Student: The target is a bacterial DUF86 domain-containing protein: MSRSLKLYLEDILNSIRKIKSYTNQMTQAELSEDELKFDAVVYNLQIIGEATKNIPEDIRDRQIHIEWKKIIALRNIITHAYFSIDDEIVWDIIQTKLDPLKTCIELILKTENLEDNNEL

The starting binder is a nanobody, numbered sequentially along its chain: EVQLLESGGGEVQPGGSLRLSCAASGFTFSDSWMSWYRQAPGKQREWVSVIDDEGDELYAESVKGRFTISRDNAKNTLYLQMSSLRAEDTAVYYCARIEFSGRHTSEKSWGQGTLVTVKP

Computed backbone of the complex, before any changes:
């Protein structure tokens, strides 16, 4: 069964929120040594990567001010390495890449009329 | 045997540019993730940038917009184009091959490093 674009975008936002919650007030060393939290972070990165693959190309054509090359590179890195992801790269993604992605996804939801009033 | 040889370091003025190269041998370069790290005096080594086997690039926030990683698979060579250099970019720069060896683990093969000095 196909998922709607709105659901994919919301999956991304929810997983970003979870990652930030799980890693709140942690250091890189603490995350690297906490296998349970590291697994939870990687699992949610996998959700982000998979959901991002489902953003249609026509959205990219309409959202020309979004830096799609950077989003696609992030998606590919996340999904390519999910079995054996480098902890230093994971840490940088958490600290510097998730907030810009969140902003882009929220903009898509708004400008594509996918917020609650438009789900009909 | 994996061999990585960096070159291109030197002294520059603030705002200057340098291009680092890393000649690689002893492994299938085109299938590997390649990365740059740096170590400033008295500090721990830190990640700078990674390029995967499909050419997707990520950068540490401190160098975003100023540095460009690239690879030439025909020459087994990794590059780092550095511009708008600052005093805080002074470090030994290391080429690294990232090898994924299991779930949530990676191993790195390192070059000898090349020194970049940005005069204050």
């Amino acid at each position: 069964m196909s998922r709607s674009l709105k659901l994919y975008l919301e999956d991304i936002l929810n997983s970003i929120r979870k990652i930030k919650s799980y890693t709140n007030q942690m250091t890189q060393a603490e995350l690297s040594e906490d296998e349970l939290k590291f697994d939870a972070v990687v699992y949610n990165l996998q959700i982000i990567g998979e959901a991002t693959k489902n953003i249609p190309e026509d959205i990219r054509d309409r959202q020309i001010h979004i830096e799609w090359k950077k989003i696609i590179a992030l998606r590919n890195i996340i999904t390519h390495a999910y079995f054996s992801i480098d902890d230093e790269i994971v840490w940088d993604i958490i600290q510097t890449k998730l907030d810009p992605l969140k902003t882009c996804i929220e903009l898509i939801l708004k400008t594509e009329n996918l917020e609650d009033n438009n789900e009909l | 045997e994996v061999q990585l040889l960096e070159s291109g370091g030197g002294e520059v003025q603030p705002g200057g540019s340098l291009r680092l190269s890393c000649a690689a041998s002893g492994f299938t370069f085109s299938d590997s993730w390649m990365s740059w790290y740096r170590q400033a005096p008295g500090k721990q080594r830190e990640w700078v940038s990674v390029i995967d086997d499909e050419g997707d690039e990520l950068y540490a926030e401190s160098v975003k917009g100023r540095f460009t990683i690239s690879r030439d698979n025909a020459k087994n060579t990794l590059y780092l184009q550095m511009s708008s250099l600052r005093a805080e970019d002074t470090a030994v720069y290391y080429c690294a091959r990232i090898e994924f060896s299991g779930r949530h683990t990676s191993e790195k093969s390192w070059g000898q490093g090349t020194l970049v000095t940005v005069k204050p």

Where do they meet?

Tutor: On a mostly helical surface. Binder W33, W47 and L58 cover a hydrophobic patch around target I77, I89 and I93, while CDR3 reaches target F38 and the acidic D86 and E88. All structures and binding effects here, however plausible, are computed predictions rather than measurements.

Student: What does the binder replacement L58A do?

Tutor: L58, in CDR2, rests against target L74, I77, I93 and K97. The predicted loss is large. No reliable pose emerges, probably because alanine is too short to cover that patch.

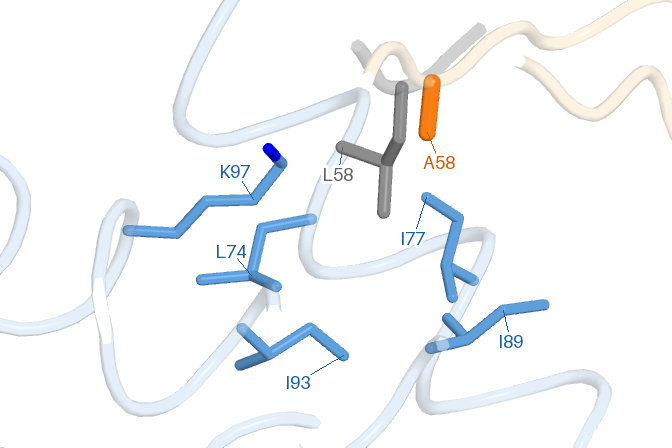
L58A, old side chain gray and new orange, with target L74, I77, I93 and K97 in blue. Throughout, dashed lines are the polar contacts of just the one model drawn; a bond that most other predictions lack is treated as absent in the text.

Student: And E57W/K108N?

Tutor: E57 in CDR2 grazes target A73, and K108 in CDR3 forms salt bridges with target D86 and E88. Predicted binding is about unchanged, so the start remains the baseline. W57 leans on A73 and N108 hydrogen-bonds to D86, perhaps offsetting the lost charge pairs.

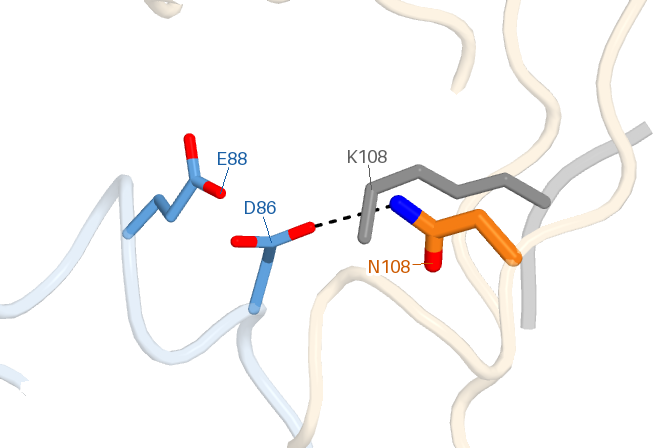
K108N with target D86 and E88.

Student: What about L58I/S101T?

Tutor: L58 covers the hydrophobic patch, while S101 in CDR3 has no lasting contact. The predicted effect is neutral, and the baseline stays. I58 meets target A73, I77 and I93, suggesting that a similarly sized hydrophobic side chain can serve.

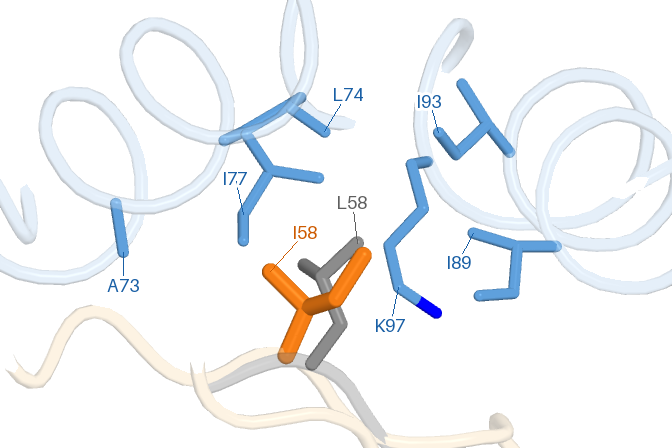
L58I with target A73, L74, I77 and I93.

Student: And R103W/K108N?

Tutor: R103 in CDR3 brushes target D39 and F83, and K108 pairs with target D86 and E88. This is predicted to impair binding greatly, with no dependable pose. Since K108N was tolerated earlier, suspicion falls on the bulky tryptophan or the combination.

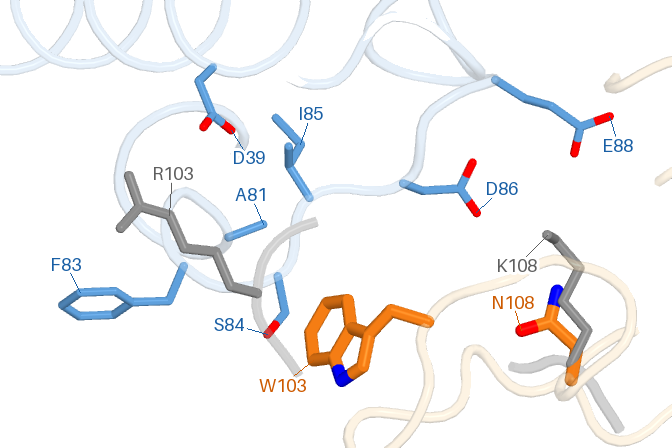
R103W/K108N laid onto the earlier pose, with target D39, F83, D86 and E88.

Student: What does R103S do alone?

Tutor: It removes that same arginine beside target D39 and F83. It is predicted to improve binding and becomes the baseline. S103 only skims target F83 and S84, so its contacts do not explain the gain.

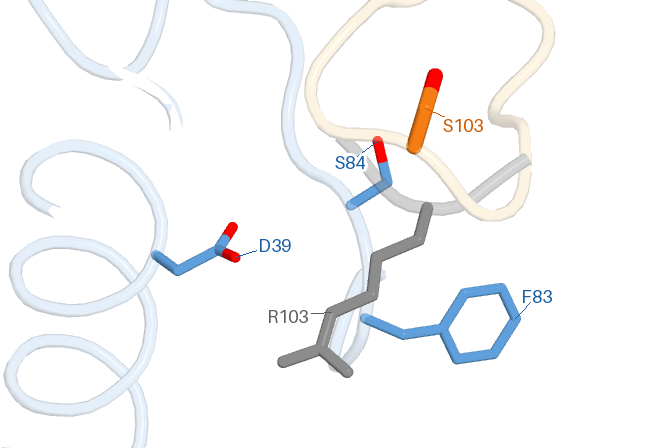
R103S with target D39, F83 and S84.

Student: How about D56L/S101L?

Tutor: D56 in CDR2 hydrogen-bonds to target N76 and touches target I77, while the S101 backbone now bonds to target S84. The predicted effect is strongly negative, and the pose is uncertain. Leucine's side chain cannot bond to N76, a possible cause, though neither replacement is isolated.

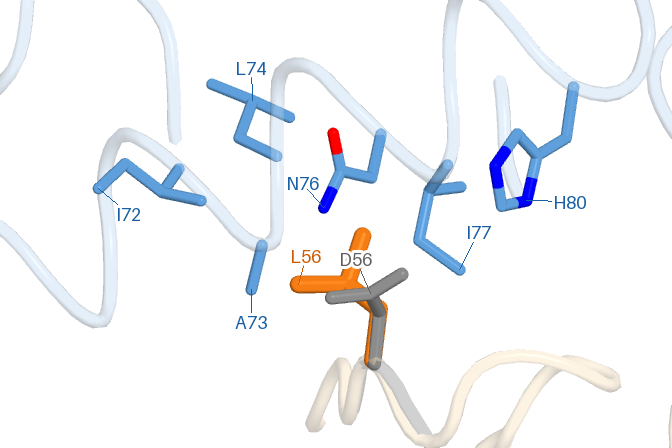
D56L laid onto the earlier pose, with target N76 and I77.

Student: And L58W/F100M?

Tutor: L58 sits on the hydrophobic patch, and F100 in CDR3 lies against target A81, S84 and I85. A large loss is predicted, without a trustworthy pose. Tryptophan may be too big where leucine and isoleucine fit, but F100M could contribute.

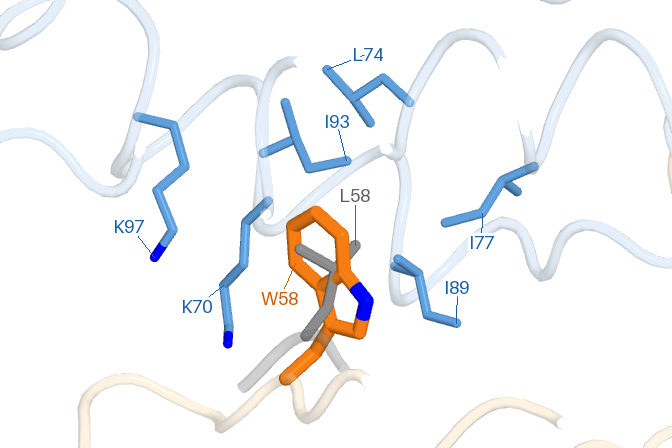
L58W with target L74, I77, I93 and K97.

Student: What happens with D56L/I98R/S101I/H104S?

Tutor: D56 and S101 bond to target N76 and S84. In CDR3, I98 grazes target D86 and I89, while H104 touches target F38 and bonds to the target S32 backbone. The set is predicted to impair binding severely. No pose is reliable, and several anchors may be disturbed together.

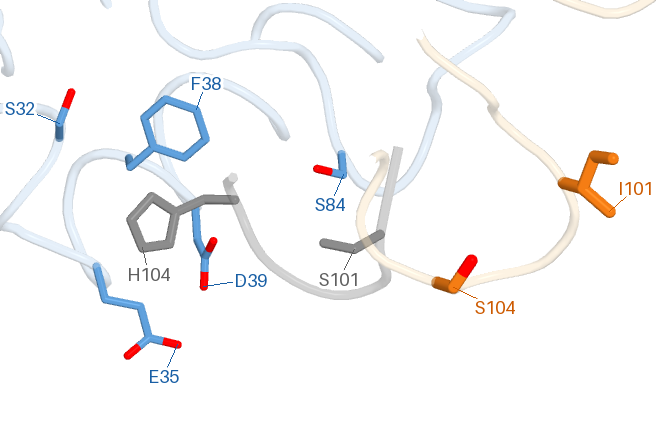
H104S/S101I laid onto the earlier pose, with target S32, F38 and S84.

Student: And D56K/S101H?

Tutor: The old partners are again target N76 and S84. The predicted loss is large, with no settled pose. A long, positive lysine may be a poor substitute for a short hydrogen-bond acceptor, although histidine's share is unknown.

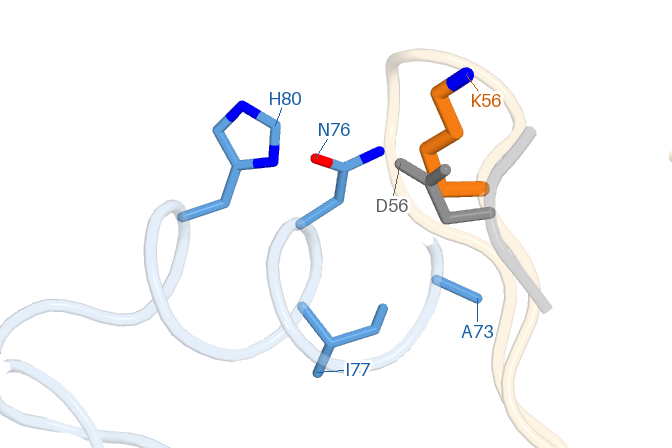
D56K with target A73, N76, I77 and H80.

Student: What of D56M/E57F/S103E/H104Y?

Tutor: D56 holds target N76, H104 holds target S32 and F38, and E57 and S103 make only glancing contacts. The predicted effect is strongly negative. Without a dependable pose the cause is unclear, though replacing D56 is a recurring suspect.

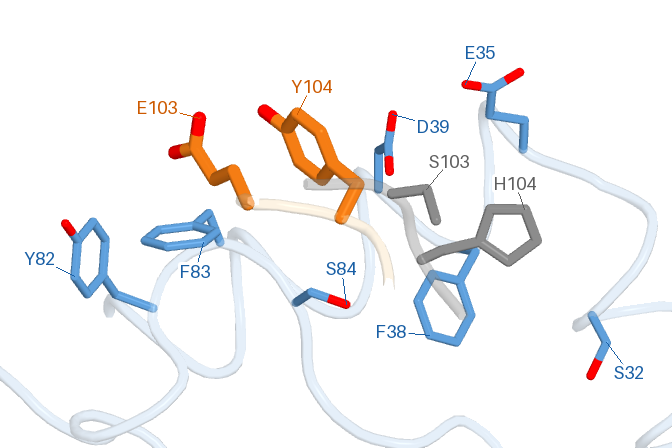
H104Y/S103E laid onto the earlier pose, with target S32, F38 and F83.

Student: And D52N/S103R/H104R/T105N?

Tutor: D52 in CDR2 touches target I77 and bonds to target H80. S103 skims target F83 and S84, H104 holds target S32 and F38, and the T105 backbone bonds to target S84. This brings a predicted gain and becomes the baseline, with arginine back at 103.

R104 keeps histidine's contacts and adds a salt bridge to target D87. N105 rests on target D86 and bonds to both the backbone and side chain of D87. N52 loses the H80 bond, while binder E61 gains a salt bridge to target K97. Engaging the acidic D87 plausibly helps, but no single replacement can take the credit.

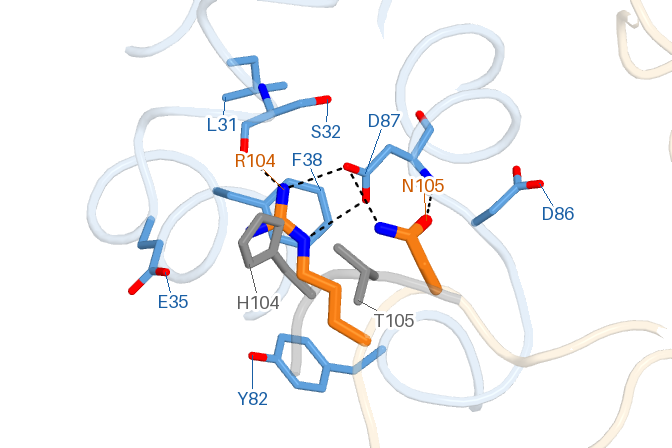
H104R/T105N with target S32, F38, D86 and D87.

Student: What does W33S/F100L do?

Tutor: W33 in CDR1 covers target I77, H80 and S84, and F100 now meets target F83 and S84. Predicted binding holds about level, so the baseline stays. S33 makes little contact, but L100 reaches target Y82 and I85, and binder N52 and D53 pick up H80, which may compensate.

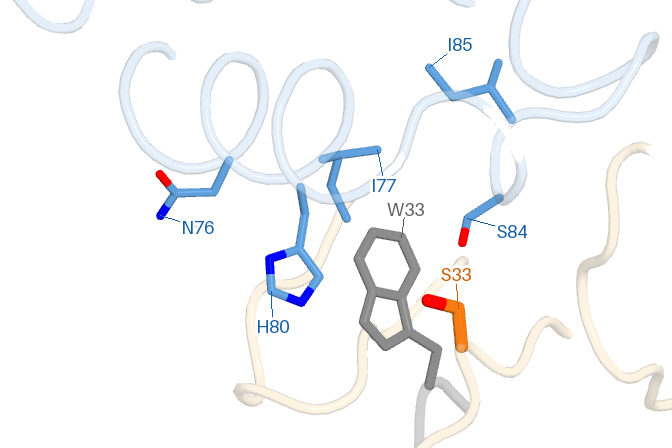
W33S with target I77, H80 and S84.

Student: And N52Y?

Tutor: N52 only brushes target N76 and I77. The replacement is predicted to impair binding greatly, and no reliable pose results. There may be no room for an aromatic ring here.

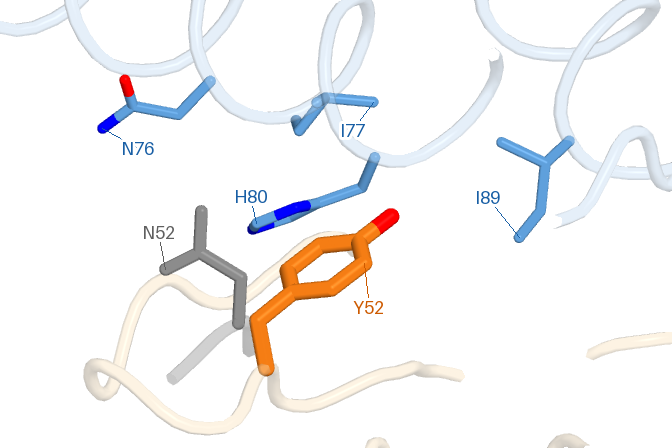
N52Y with target N76, I77, H80 and I89.

Student: How does E54T/D56L/F100L/G102Y fare?

Tutor: E54 in CDR2 has no stable partner, D56 contacts target A73 and N76, F100 meets target F83 and S84, and G102 in CDR3 grazes F83. The predicted loss is large, and the pose is unresolved. F100L was tolerated in the previous trial, so D56L or the added bulk at 102 seems a likelier cause.

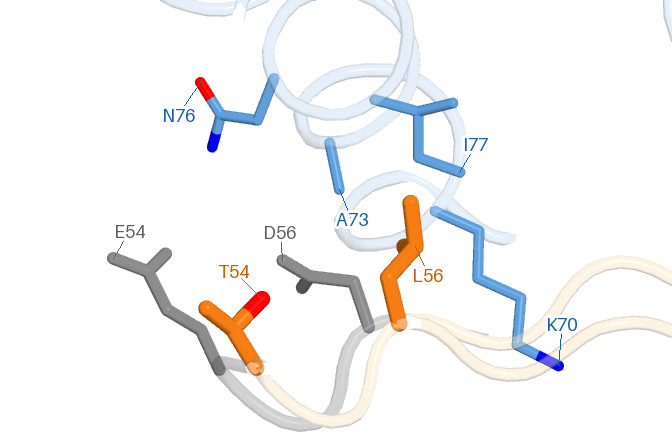
D56L/E54T with target K70, A73, N76 and I77.

Student: And D56S/S101L?

Tutor: D56 rests on target A73 and N76 and bonds to the latter, while S101 has no lasting contact in this baseline. The predicted effect is strongly negative. S56 keeps the bond but loses the packing, L101 finds no partner, and binder E61 loses its salt bridge. The N76 bond alone seems insufficient, though L101 might also disturb its loop.

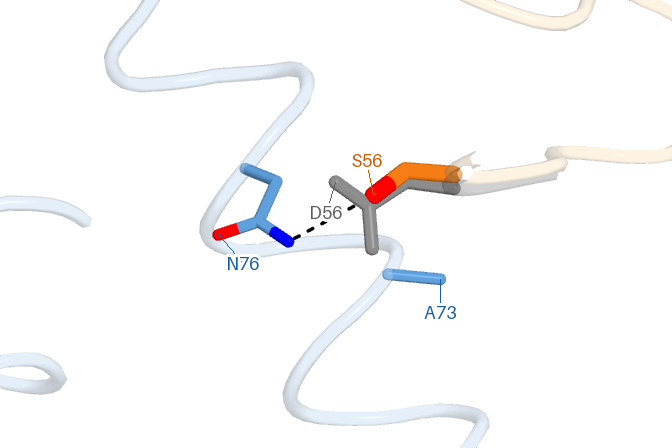
D56S with target A73 and N76.

Student: What about D56G/E99N/R104G/N105S?

Tutor: D56 holds target N76, R104 and N105 grip target D87, and E99 in CDR3 has no steady partner. A large loss is predicted. G56, G104 and S105 retain only faint contacts and N99 gains none, so shortening the anchoring side chains probably explains it.

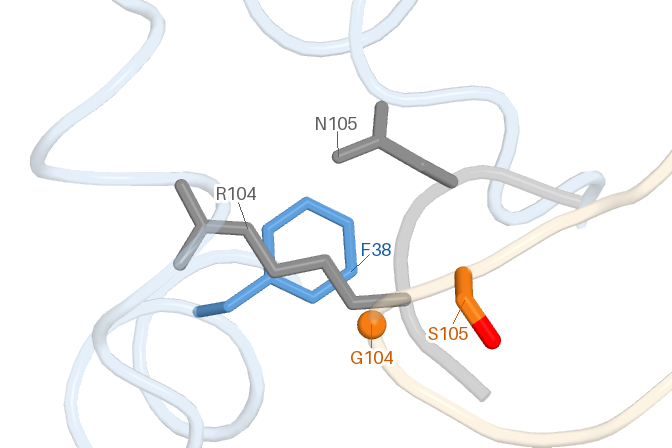
R104G/N105S, with the old binder laid onto the new pose, beside target F38.

Student: And F100P/S106A?

Tutor: F100 lies against target F83 and S84, and S106, also in CDR3, bonds to the F83 backbone. The predicted effect is positive, and this becomes the baseline. P100 has no lasting contact and A106 merely brushes F83, but binder I98 now meets target S84 and R104 reaches target Y82. Proline may favor a useful loop shape, though its effect cannot be separated from alanine's.

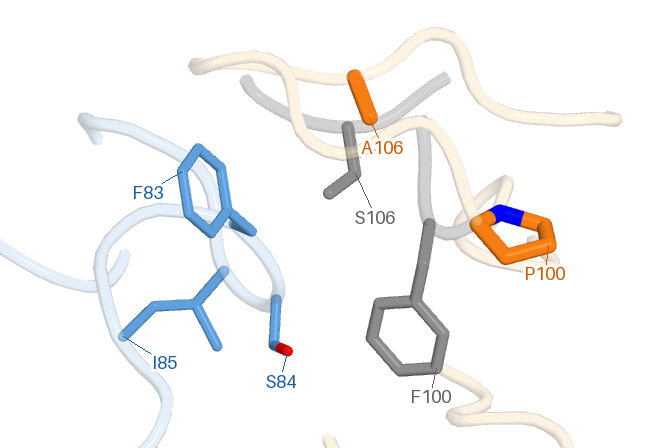
F100P/S106A with target F83, S84 and I85.

Student: What does D56E/Y59R/I98Q/G102E do?

Tutor: D56 contacts target A73, N76 and I77, and the backbone of Y59 in CDR2 bonds to target K97. I98 rests on target S84, and G102 grazes target F83. The set is predicted to impair binding. E56 and R59 keep the hydrogen bonds, but E56 leaves I77, Q98 loosens from S84, and K97 loses its packing with binder L58 and its salt bridge with binder E61. These losses may add up.

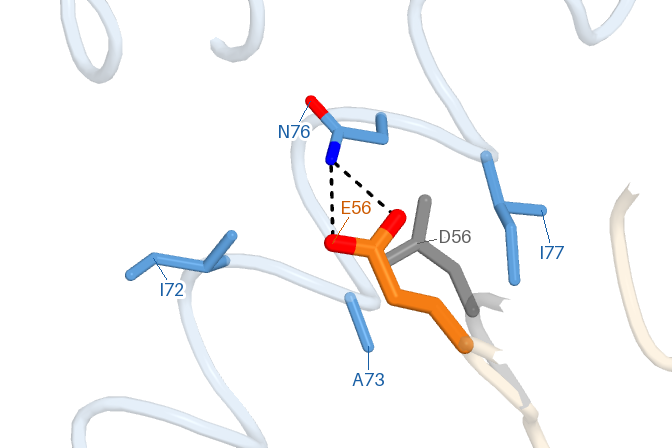
D56E with target A73, N76 and I77.

Student: Which design ranks best overall?

Tutor: The one carrying D52N/F100P/H104R/T105N/S106A, with a confidently modelled interface and a large predicted gain over the start: EVQLLESGGGEVQPGGSLRLSCAASGFTFSDSWMSWYRQAPGKQREWVSVINDEGDELYAESVKGRFTISRDNAKNTLYLQMSSLRAEDTAVYYCARIEPSGRRNAEKSWGQGTLVTVKP

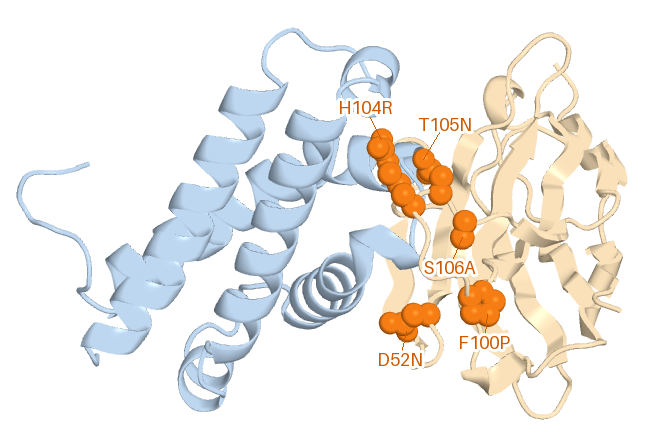
The final complex, target pale blue and binder pale orange, with side chains that differ from the start as orange spheres.

Student: So what does this target want from a binder?

Tutor: The predictions favor a medium-sized hydrophobic residue, leucine or isoleucine, at binder position 58, against target I77 and I93. Binder W47 and W33 extend that packing, although W33S is tolerated alongside F100L. They favor aspartate at 56, facing target N76: every variant replacing it shows a predicted loss, though none changes it alone.

Around target D86 and D87, they favor positive or hydrogen-bonding side chains, as in binder R104, N105 and K108, while binder E61 complements target K97. Proline at 100 with alanine at 106 is favored despite little direct contact.

They argue against alanine at 58, tyrosine at 52 and shortening the polar anchors together, and, less certainly, against tryptophan at 58 or 103.